Side-chain swaps at a nanobody interface

The target is the S1 RNA-binding domain-containing transcription accessory protein from Lactobacillales.

Target sequence: MNIGFETLKDIINALIQPGRDMRDSMSGPLLRKDVLSMEDLQAGMEIKGTVRNVLDFGAFVDIGVKQDGLVHISKLSPKFVKKPNDIVSVGEIVTVWIEQVDLQKGRISLTMIDPGESK

Starting nanobody, numbered sequentially along the chain: QVQLQESGGGLVQAGGSLKLSCTASGLTVRTSNMGWFRQIARKKREFVASITGRRGYINYLDSVKGRFIISRDDAKNTLYLQMNSLKPEDTAVYYCAARRASPWYDPGDATIYWGQGTQVTVSS

The two are predicted to dock like this:
């Protein structure tokens, strides 16, 4: 079902780089907080990710799953943003929150605006 | 098609007040990132105030904080800028700006839409 074992530890790696070799904290056959796939993502999760591409309409951020997520330009900052590159650059590590996951179309919407921050 | 129509500009004496309006069509003010910018003759267009997203995050240019108030009326799909304690330095053409918010890419998402501008002149 789910991914078998080999996969369980990627979840935390959203912050750190490296390749997805699992089990970084070692695990025995014990499944743990682990590999993060799109099916494991939930709205409101806070994740560190790496900016992989910056386009006119936003930035794609690698959050440690197969698909990059999109931070739409309207969600890069609470300020009025003119260009995404005014806020982020390729290679930058940023904090994002999951807004929506569309498993049918295989896409992830992210925000860089803290959803728990009061207005 | 998105259109932004400003109104409310005019001539006013220093210390006076004006309220600018920007009525939008083709775009929903409540969910969009909205702002006011101004252009003083021969200078770059500068940011004045913004209210962004459904939560309505507000930001101001430092020199107008405490004097200008941005707000929006979602039912009228209209953005406002109440300008109080006006100074001659506030003389400019004021532009409404908008960008749609979306969780996904749609055509036109990178576009900033601009109104045609309304002149504010503050005499000393």
């Amino acid at each position: 079902m789910n991914i078998g074992f080999e996969t369980l530890k990627d979840i935390i790696n959203a912050l750190i780089q490296p390749g997805r070799d699992m089990r970084d904290s070692m695990s025995g056959p014990l499944l743990r907080k682990d590999v993060l796939s799109m099916e494991d993502l939930q709205a409101g999760m806070e994740i560190k990710g790496t900016v992989r591409n910056v386009l006119d309409f936003g930035a794609f951020v690698d959050i440690g799953v197969k698909q990059d997520g999109l931070v739409h330009i309207s969600k890069l900052s609470p300020k009025f943003v003119k260009k995404p590159n005014d806020i982020v650059s390729v290679g930058e590590i940023v904090t994002v929150w999951i807004e929506q996951v569309d498993l049918q179309k295989g896409r992830i919407s992210l925000t860089m605006i803290d959803p728990g921050e009061s207005k | 098609q998105v259109q932004l129509q400003e109104s409310g500009g005019g001539l006013v004496q220093a210390g006076g007040s004006l309220k600018l309006s920007c009525t939008a069509s083709g775009l929903t003010v409540r969910t969009s990132n909205m702002g006011w910018f101004r252009q003083i003759a021969r200078k770059k267009r500068e940011f004045v105030a913004s209210i962004t997203g459904r939560r309505g995050y507000i930001n101001y240019l430092d020199s107008v904080k405490g004097r200008f108030i941005i707000s929006r009326d979602d039912a009228k799909n209209t953005l406002y800028l109440q300008m109080n304690s006006l100074k001659p330095e506030d003389t400019a053409v004021y532009y409404c700006a908008a960008r749609r918010a979306s969780p996904w890419y749609d055509p036109g998402d990178a576009t900033i839409y601009w109104g045609q501008g309304t002149q504010v002149t503050v005499s000393s």

Every structure and change in binding described here is a prediction, not a measurement.

Problem: What do R100Y and A101K in CDR3 do to the starting nanobody, our first reference?

Solution: Predicted binding is sharply reduced. Binder Arg100 and Ala101 only graze target His72 and Ser74, and the variant has no reliable placement on the target. The new side chains may crowd that surface, though neither is tested alone.

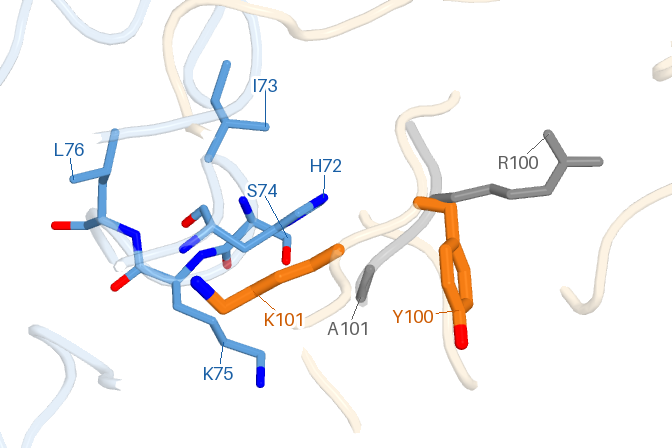
R100Y and A101K laid onto the reference pose near target His72 and Ser74, with old side chains gray, new ones orange and target residues blue. Only one of the repeated predictions is pictured each time, with dashes for its possible hydrogen bonds; some don't hold up in repeat predictions, and the text doesn't count them.

Problem: How does CDR3 respond to P103G with Y105T?

Solution: Predicted binding is essentially unchanged, and the reference stays. Gly103 lacks the proline's contact with target Gln100 and its backbone hydrogen bond to target Ser109, while Thr105 gives up the tyrosine's packing against target Phe57. Binder Asp109 also loses its hydrogen bond to target His72. Binder Arg55 gains contact with target Pro115, but it is unclear why the losses cost so little.

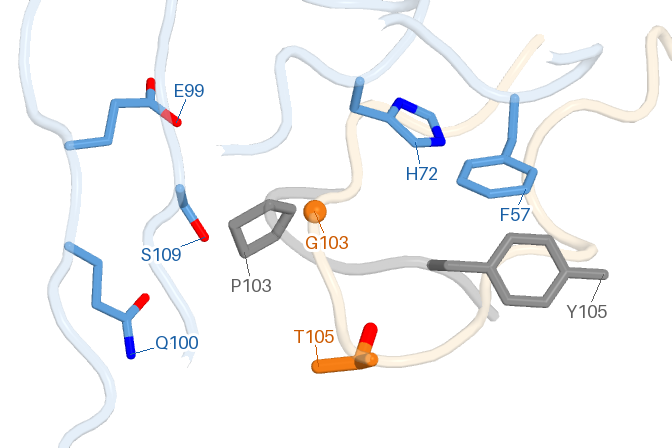
P103G and Y105T beside target Phe57, His72, Gln100 and Ser109.

Problem: What about A101L and S102D, also in CDR3?

Solution: The pair is predicted to impair binding severely. In the reference, binder Ser102 sits against target His72 and hydrogen-bonds to it through the backbone. The variant's pose is uncertain. A charged aspartate may fit that close contact poorly, but the leucine could also contribute.

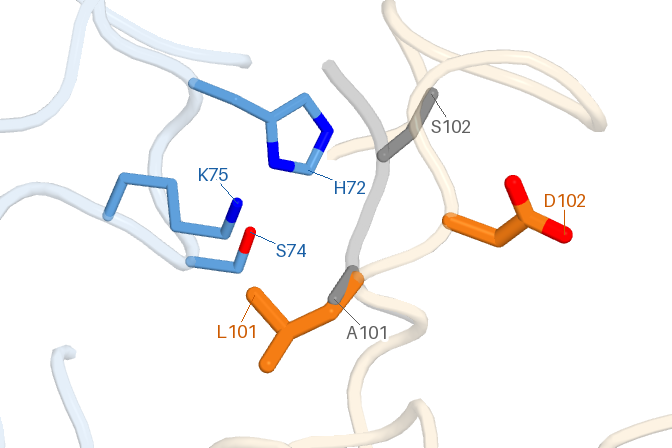
A101L and S102D overlaid on the reference pose by target His72, Ser74 and Lys75.

Problem: What happens with M34I in CDR1 and Y105F in CDR3?

Solution: Predicted affinity is lower. Binder residue 34 hardly reaches target Phe80 in either form. Phe105, lacking the tyrosine hydroxyl, leaves target Phe57 and only brushes target Leu70, while binder Arg55 trades a backbone hydrogen bond to target Lys119 for packing against Pro115. The cost cannot be assigned to one swap.

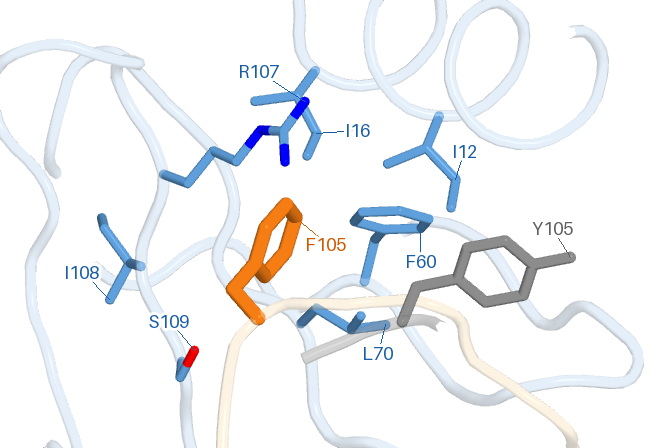
Y105F near target Leu70, Arg107 and Ser109, with the old binder laid onto the new pose.

Problem: What follows from S50G in CDR2 and W104F in CDR3?

Solution: Predicted binding is greatly reduced, with no dependable pose. Binder Ser50 normally rests against target Phe80, and binder Trp104 spreads across target Gln100, Asp102, Arg107, Ile108 and Ser109. Both swaps shrink a side chain, so lost packing at either site is a plausible cause.

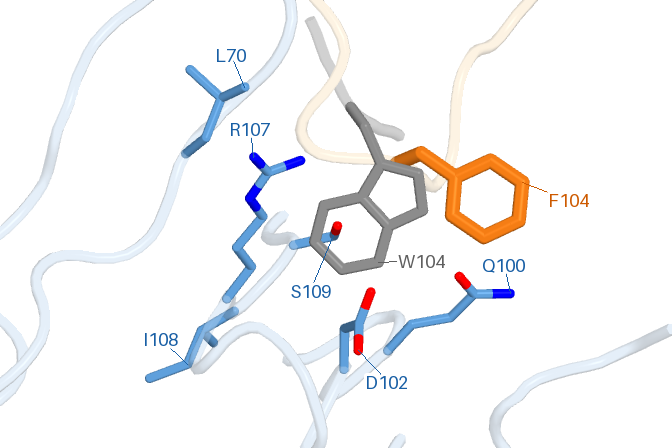
W104F with target Gln100, Asp102, Arg107, Ile108 and Ser109.

Problem: What does T52A in CDR2 do by itself?

Solution: This single swap is predicted to impair binding heavily, leaving the pose unresolved. Binder Thr52 hydrogen-bonds to the backbone of target Pro78 and nestles against Pro78 and Phe80. Alanine has neither the hydroxyl nor the branching methyl, which suggests that threonine's mix of polar and nonpolar contact anchors this target loop.

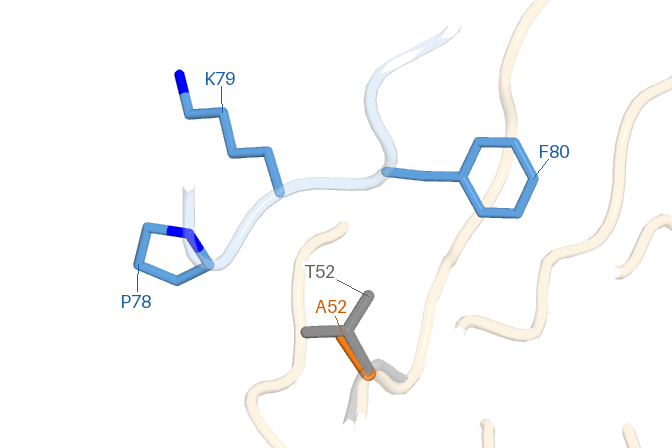
T52A placed on the reference pose beside target Pro78, Lys79 and Phe80.

Problem: How do S50T in CDR2 and R99N in CDR3 fare?

Solution: Predicted affinity is much lower, and no clear binding arrangement emerges. Binder Arg99 lies against target Ile73 and hydrogen-bonds to the backbone of Val81 and Lys82, which asparagine is probably too short to reach. Threonine also adds bulk where binder Ser50 meets target Phe80.

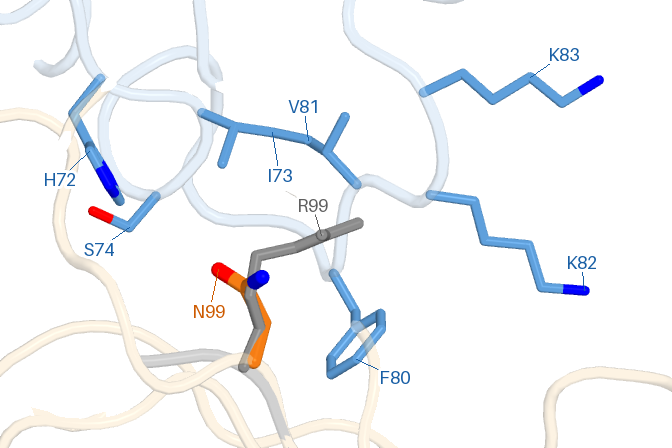
R99N overlaid on the reference pose with target Ile73, Val81 and Lys82.

Problem: What is the effect of S102A and D109T in CDR3?

Solution: Predicted binding is improved, and this variant becomes the reference. Binder Ala102 still rests against target His72, but its backbone hydrogen bond now goes to target Ser74. Binder Thr109 keeps the aspartate's hydrogen bond to His72, though not its packing, and binder Ala110 loses contact with target Asp56. Small, neutral side chains may suit this spot, but the swaps cannot be credited separately.

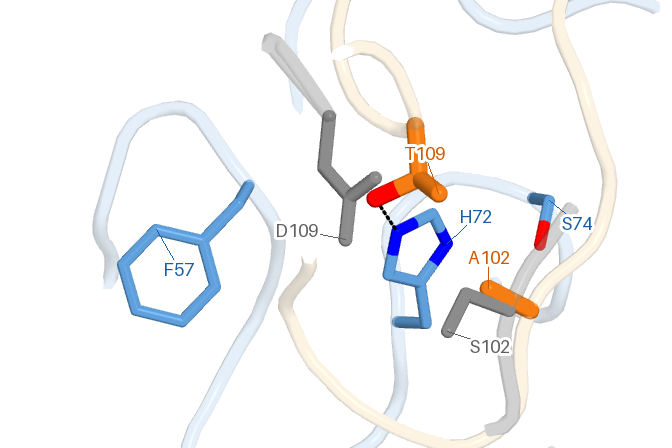
S102A and D109T around target Phe57, His72 and Ser74.

Problem: What does N59D do in CDR2?

Solution: Predicted affinity is higher, so the swap is carried forward. Binder Asn59 lies against target Lys79 and, in the reference, hydrogen-bonds to the backbone of Pro78. Asp59 loses that bond but stays against the lysine. Attraction between their opposite charges is a reasonable explanation, although no salt bridge is modelled.

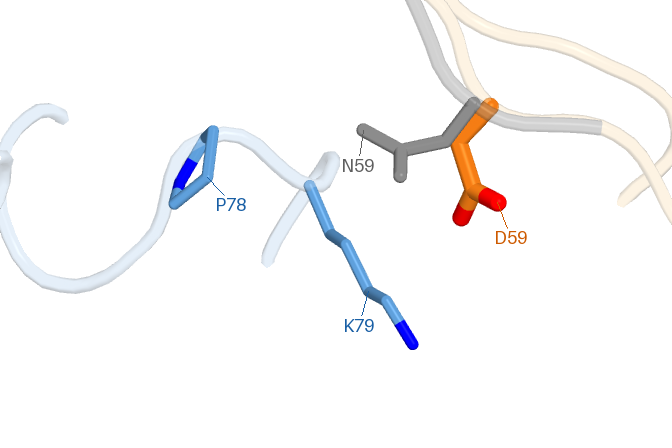
N59D next to target Pro78 and Lys79.

Problem: What comes of R55Q in CDR2 together with A101I in CDR3?

Solution: The pair is predicted to improve binding, and both swaps join the reference. Binder Arg55 hydrogen-bonds to target Pro115, Glu117 and Lys119, whereas Gln55 only skims this tail of the target. Binder Ile101 packs against target Ser74, which alanine scarcely reached. That packing may help, as may removing a positive charge near Lys119. The arginine's hydrogen bonds appear dispensable.

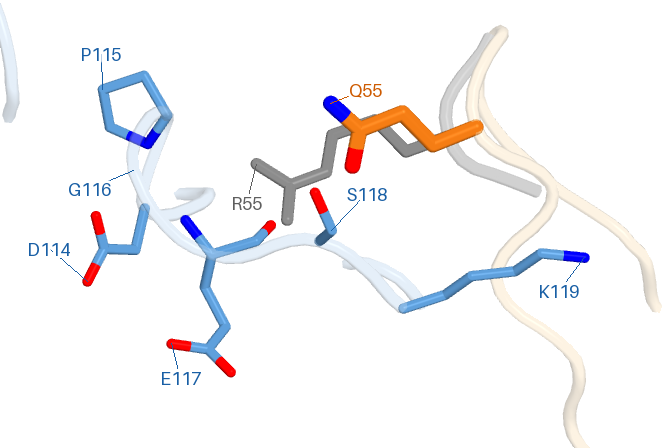
R55Q alongside target Pro115, Glu117, Ser118 and Lys119.

Problem: How does the reference respond to D59S in CDR2 and W104F in CDR3?

Solution: Predicted binding is strongly reduced. Binder Ser59 has no charge and makes only glancing contact with target Pro78 and Lys79. Phe104 keeps most of the tryptophan's partners but no longer reaches target Asp102. Both variants containing W104F fare badly, which hints that the larger ring matters, though each carries another swap.

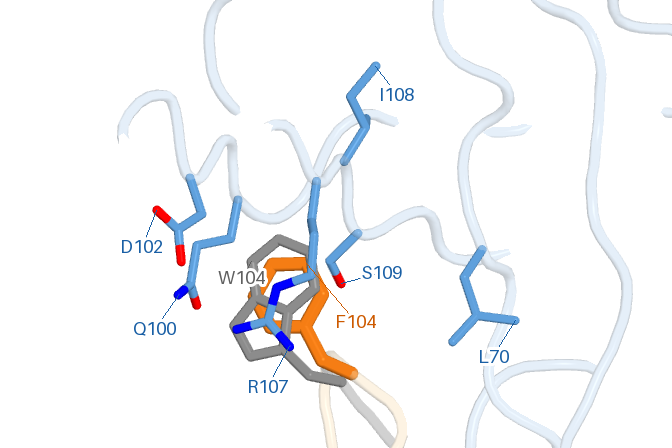
W104F by target Gln100, Asp102 and Arg107, with the old binder laid onto the new pose.

Problem: What about Y57S in CDR2 with Y105F in CDR3?

Solution: Predicted affinity is lower. Binder Tyr57 covers target Pro78, Ile113 and Lys119 and hydrogen-bonds to the backbone of Glu117, while serine retains only faint contact with Pro78 and Lys119. This time binder Phe105 stays on target Phe57. Losing the ring at binder position 57 therefore looks the likelier cause, although Y105F may contribute.

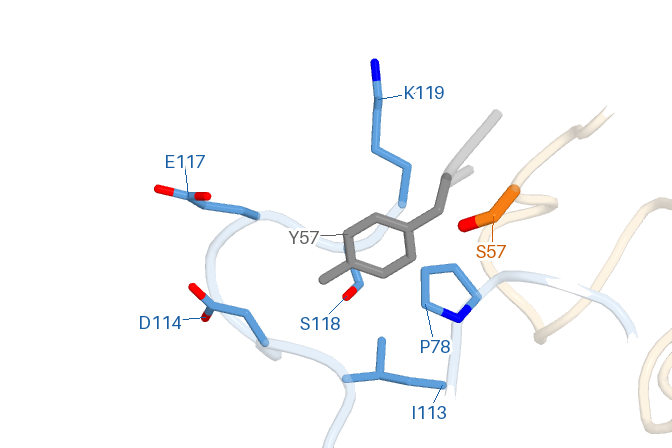
Y57S facing target Pro78, Ile113, Glu117 and Lys119.

Problem: What do G35D in CDR1 and T52R in CDR2 do?

Solution: They are predicted to impair binding badly, and the nanobody finds no convincing pose. Binder Gly35 sits at the edge of target Phe80, where an aspartate could bury a charge. Arginine is also a poor mimic of binder Thr52 and its compact fit against target Pro78 and Phe80.

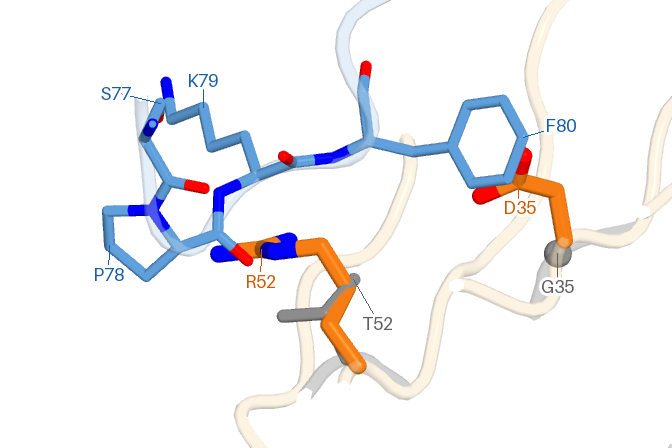
G35D and T52R set on the reference pose near target Pro78, Lys79 and Phe80.

Problem: What happens with S50D in CDR2 and Y105M in CDR3?

Solution: Predicted binding is reduced by a wide margin, and the placement is uncertain. Binder Asp50 would press a charge against the nonpolar ring of target Phe80, and Met105 removes the aromatic partner of target Phe57. Since an earlier variant tolerates threonine at 105, the aspartate is the stronger suspect.

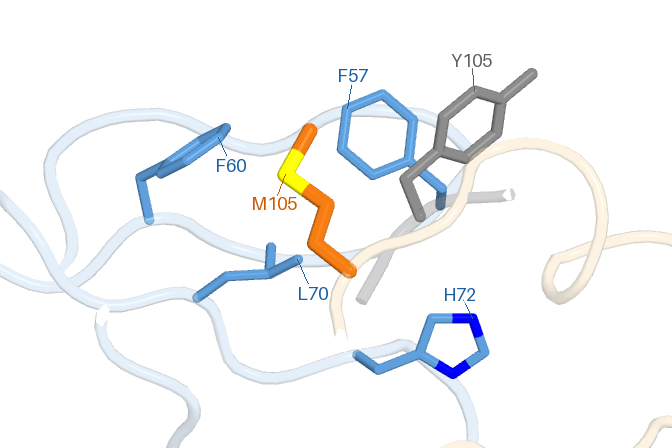
Y105M with target Phe57, Phe60, Leu70 and His72.

Problem: How do R100L and I101L in CDR3 compare with the reference?

Solution: Predicted affinity is lower. Binder Leu100 stays as peripheral to target His72 and Ser74 as the arginine was. Leu101 leans on target Lys75 instead of Ser74, and binder Arg99 loses its hydrogen bond to the backbone of target Lys82. Either swap may nudge the loop and loosen that neighbor's hold.

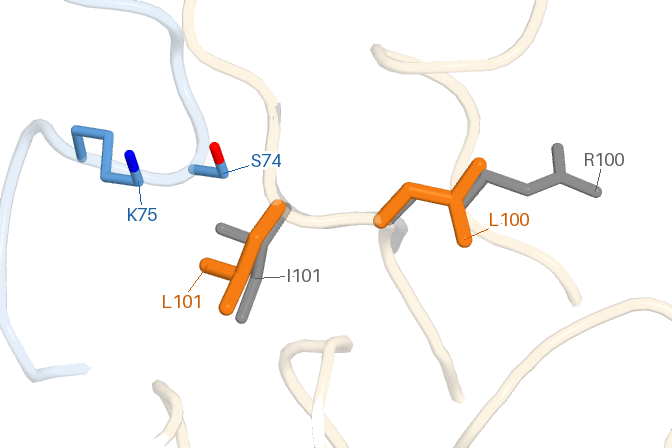
R100L and I101L near target Ser74 and Lys75.

Problem: What if G35D in CDR1 is paired with T52S in CDR2?

Solution: Predicted binding is again greatly reduced, without a trustworthy pose. Serine keeps the hydroxyl of binder Thr52 but drops its methyl, possibly weakening the fit against target Pro78 and Phe80. Binder Asp35 could equally be responsible, so this does not show whether a hydroxyl alone is enough.

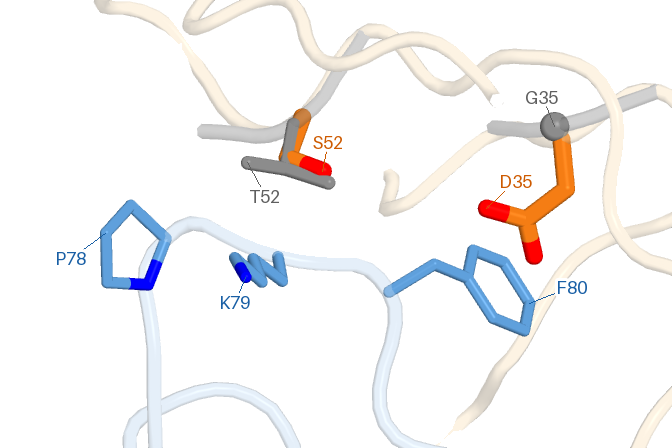
G35D and T52S overlaid on the reference pose by target Pro78, Lys79 and Phe80.

Problem: What is the result of Y57W in CDR2 and P103A in CDR3?

Solution: Predicted binding is about the same, and the reference stays. Binder Trp57 keeps the packing against target Pro78 and Ile113, though not the contacts with Glu117 and Lys119. Binder Ala103 preserves the hydrogen bond to target Ser109, which comes from the backbone and so need not depend on proline.

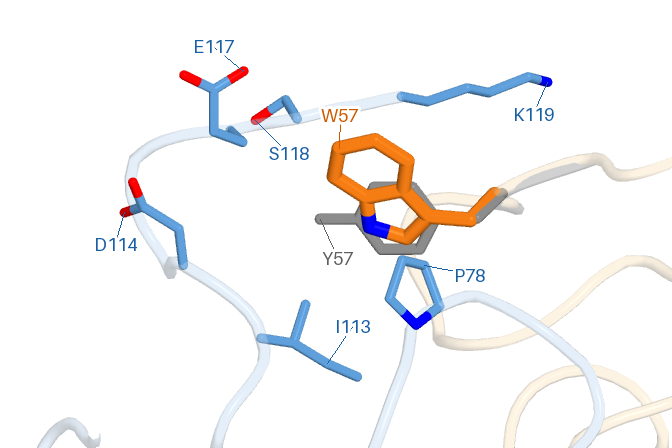
Y57W with target Pro78, Ile113, Glu117 and Lys119.

Problem: What do S50P in CDR2 and A102E in CDR3 do?

Solution: Predicted affinity is far lower, and the binding geometry is undetermined. Proline may distort the binder backbone beside target Phe80, while glutamate brings length and charge to the spot where binder Ala102 meets target His72 and Ser74. Either could account for the result.

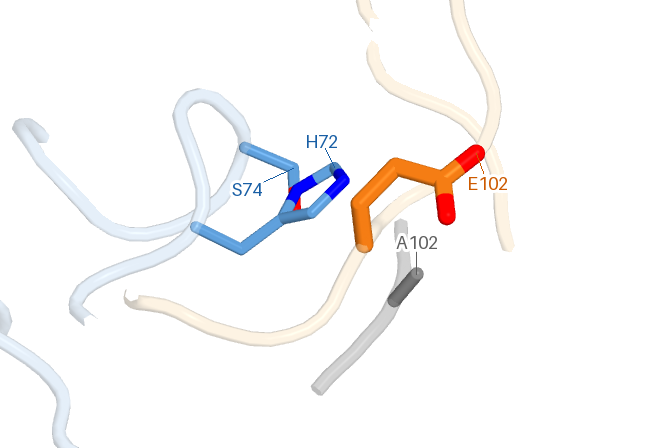
A102E laid onto the reference pose beside target His72 and Ser74.

The best design overall carries R55Q, N59D, A101I, S102A and D109T. Its modelled interface is confident, and its predicted binding is much improved over the start.

Final sequence: QVQLQESGGGLVQAGGSLKLSCTASGLTVRTSNMGWFRQIARKKREFVASITGRQGYIDYLDSVKGRFIISRDDAKNTLYLQMNSLKPEDTAVYYCAARRIAPWYDPGTATIYWGQGTQVTVSS

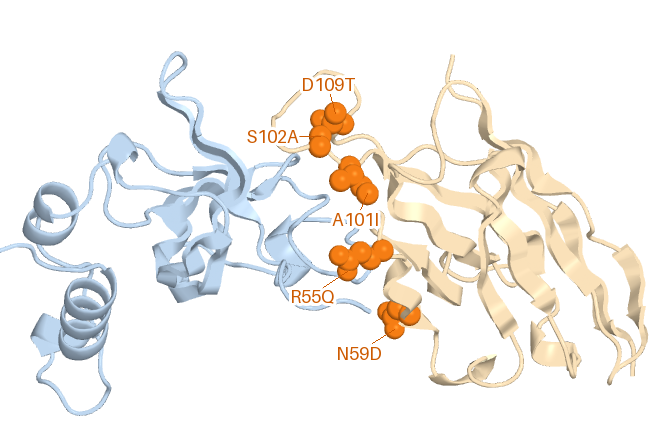
The final complex, with the target pale blue, the binder pale orange and side chains that differ from the start as orange spheres.

The predictions favor a binder that surrounds target Phe80, here with Asn33, Phe37, Ser50, Thr52, Ala97 and Ile112. Thr52, which also bonds to the target backbone, has the most direct support. Nearby, they favor an acidic residue at binder position 59 facing target Lys79, an aromatic ring at 57 over target Pro78 and Ile113, and the long Arg99 reaching the backbone of target Val81 and Lys82.

Around target His72 and Ser74, the favored binder combination is a branched Ile101, a small Ala102 and a hydrogen-bonding Thr109, with Trp104 covering the target strands that carry Gln100 and Arg107. Binder positions 55 and 103 seem more forgiving, and the evidence at 105 is mixed.

The predictions argue against trimming binder Thr52 and, less certainly because the swaps come in pairs, against replacing Ser50, shrinking Tyr57, Arg99 or Trp104, or placing acidic side chains at binder positions 35 and 102.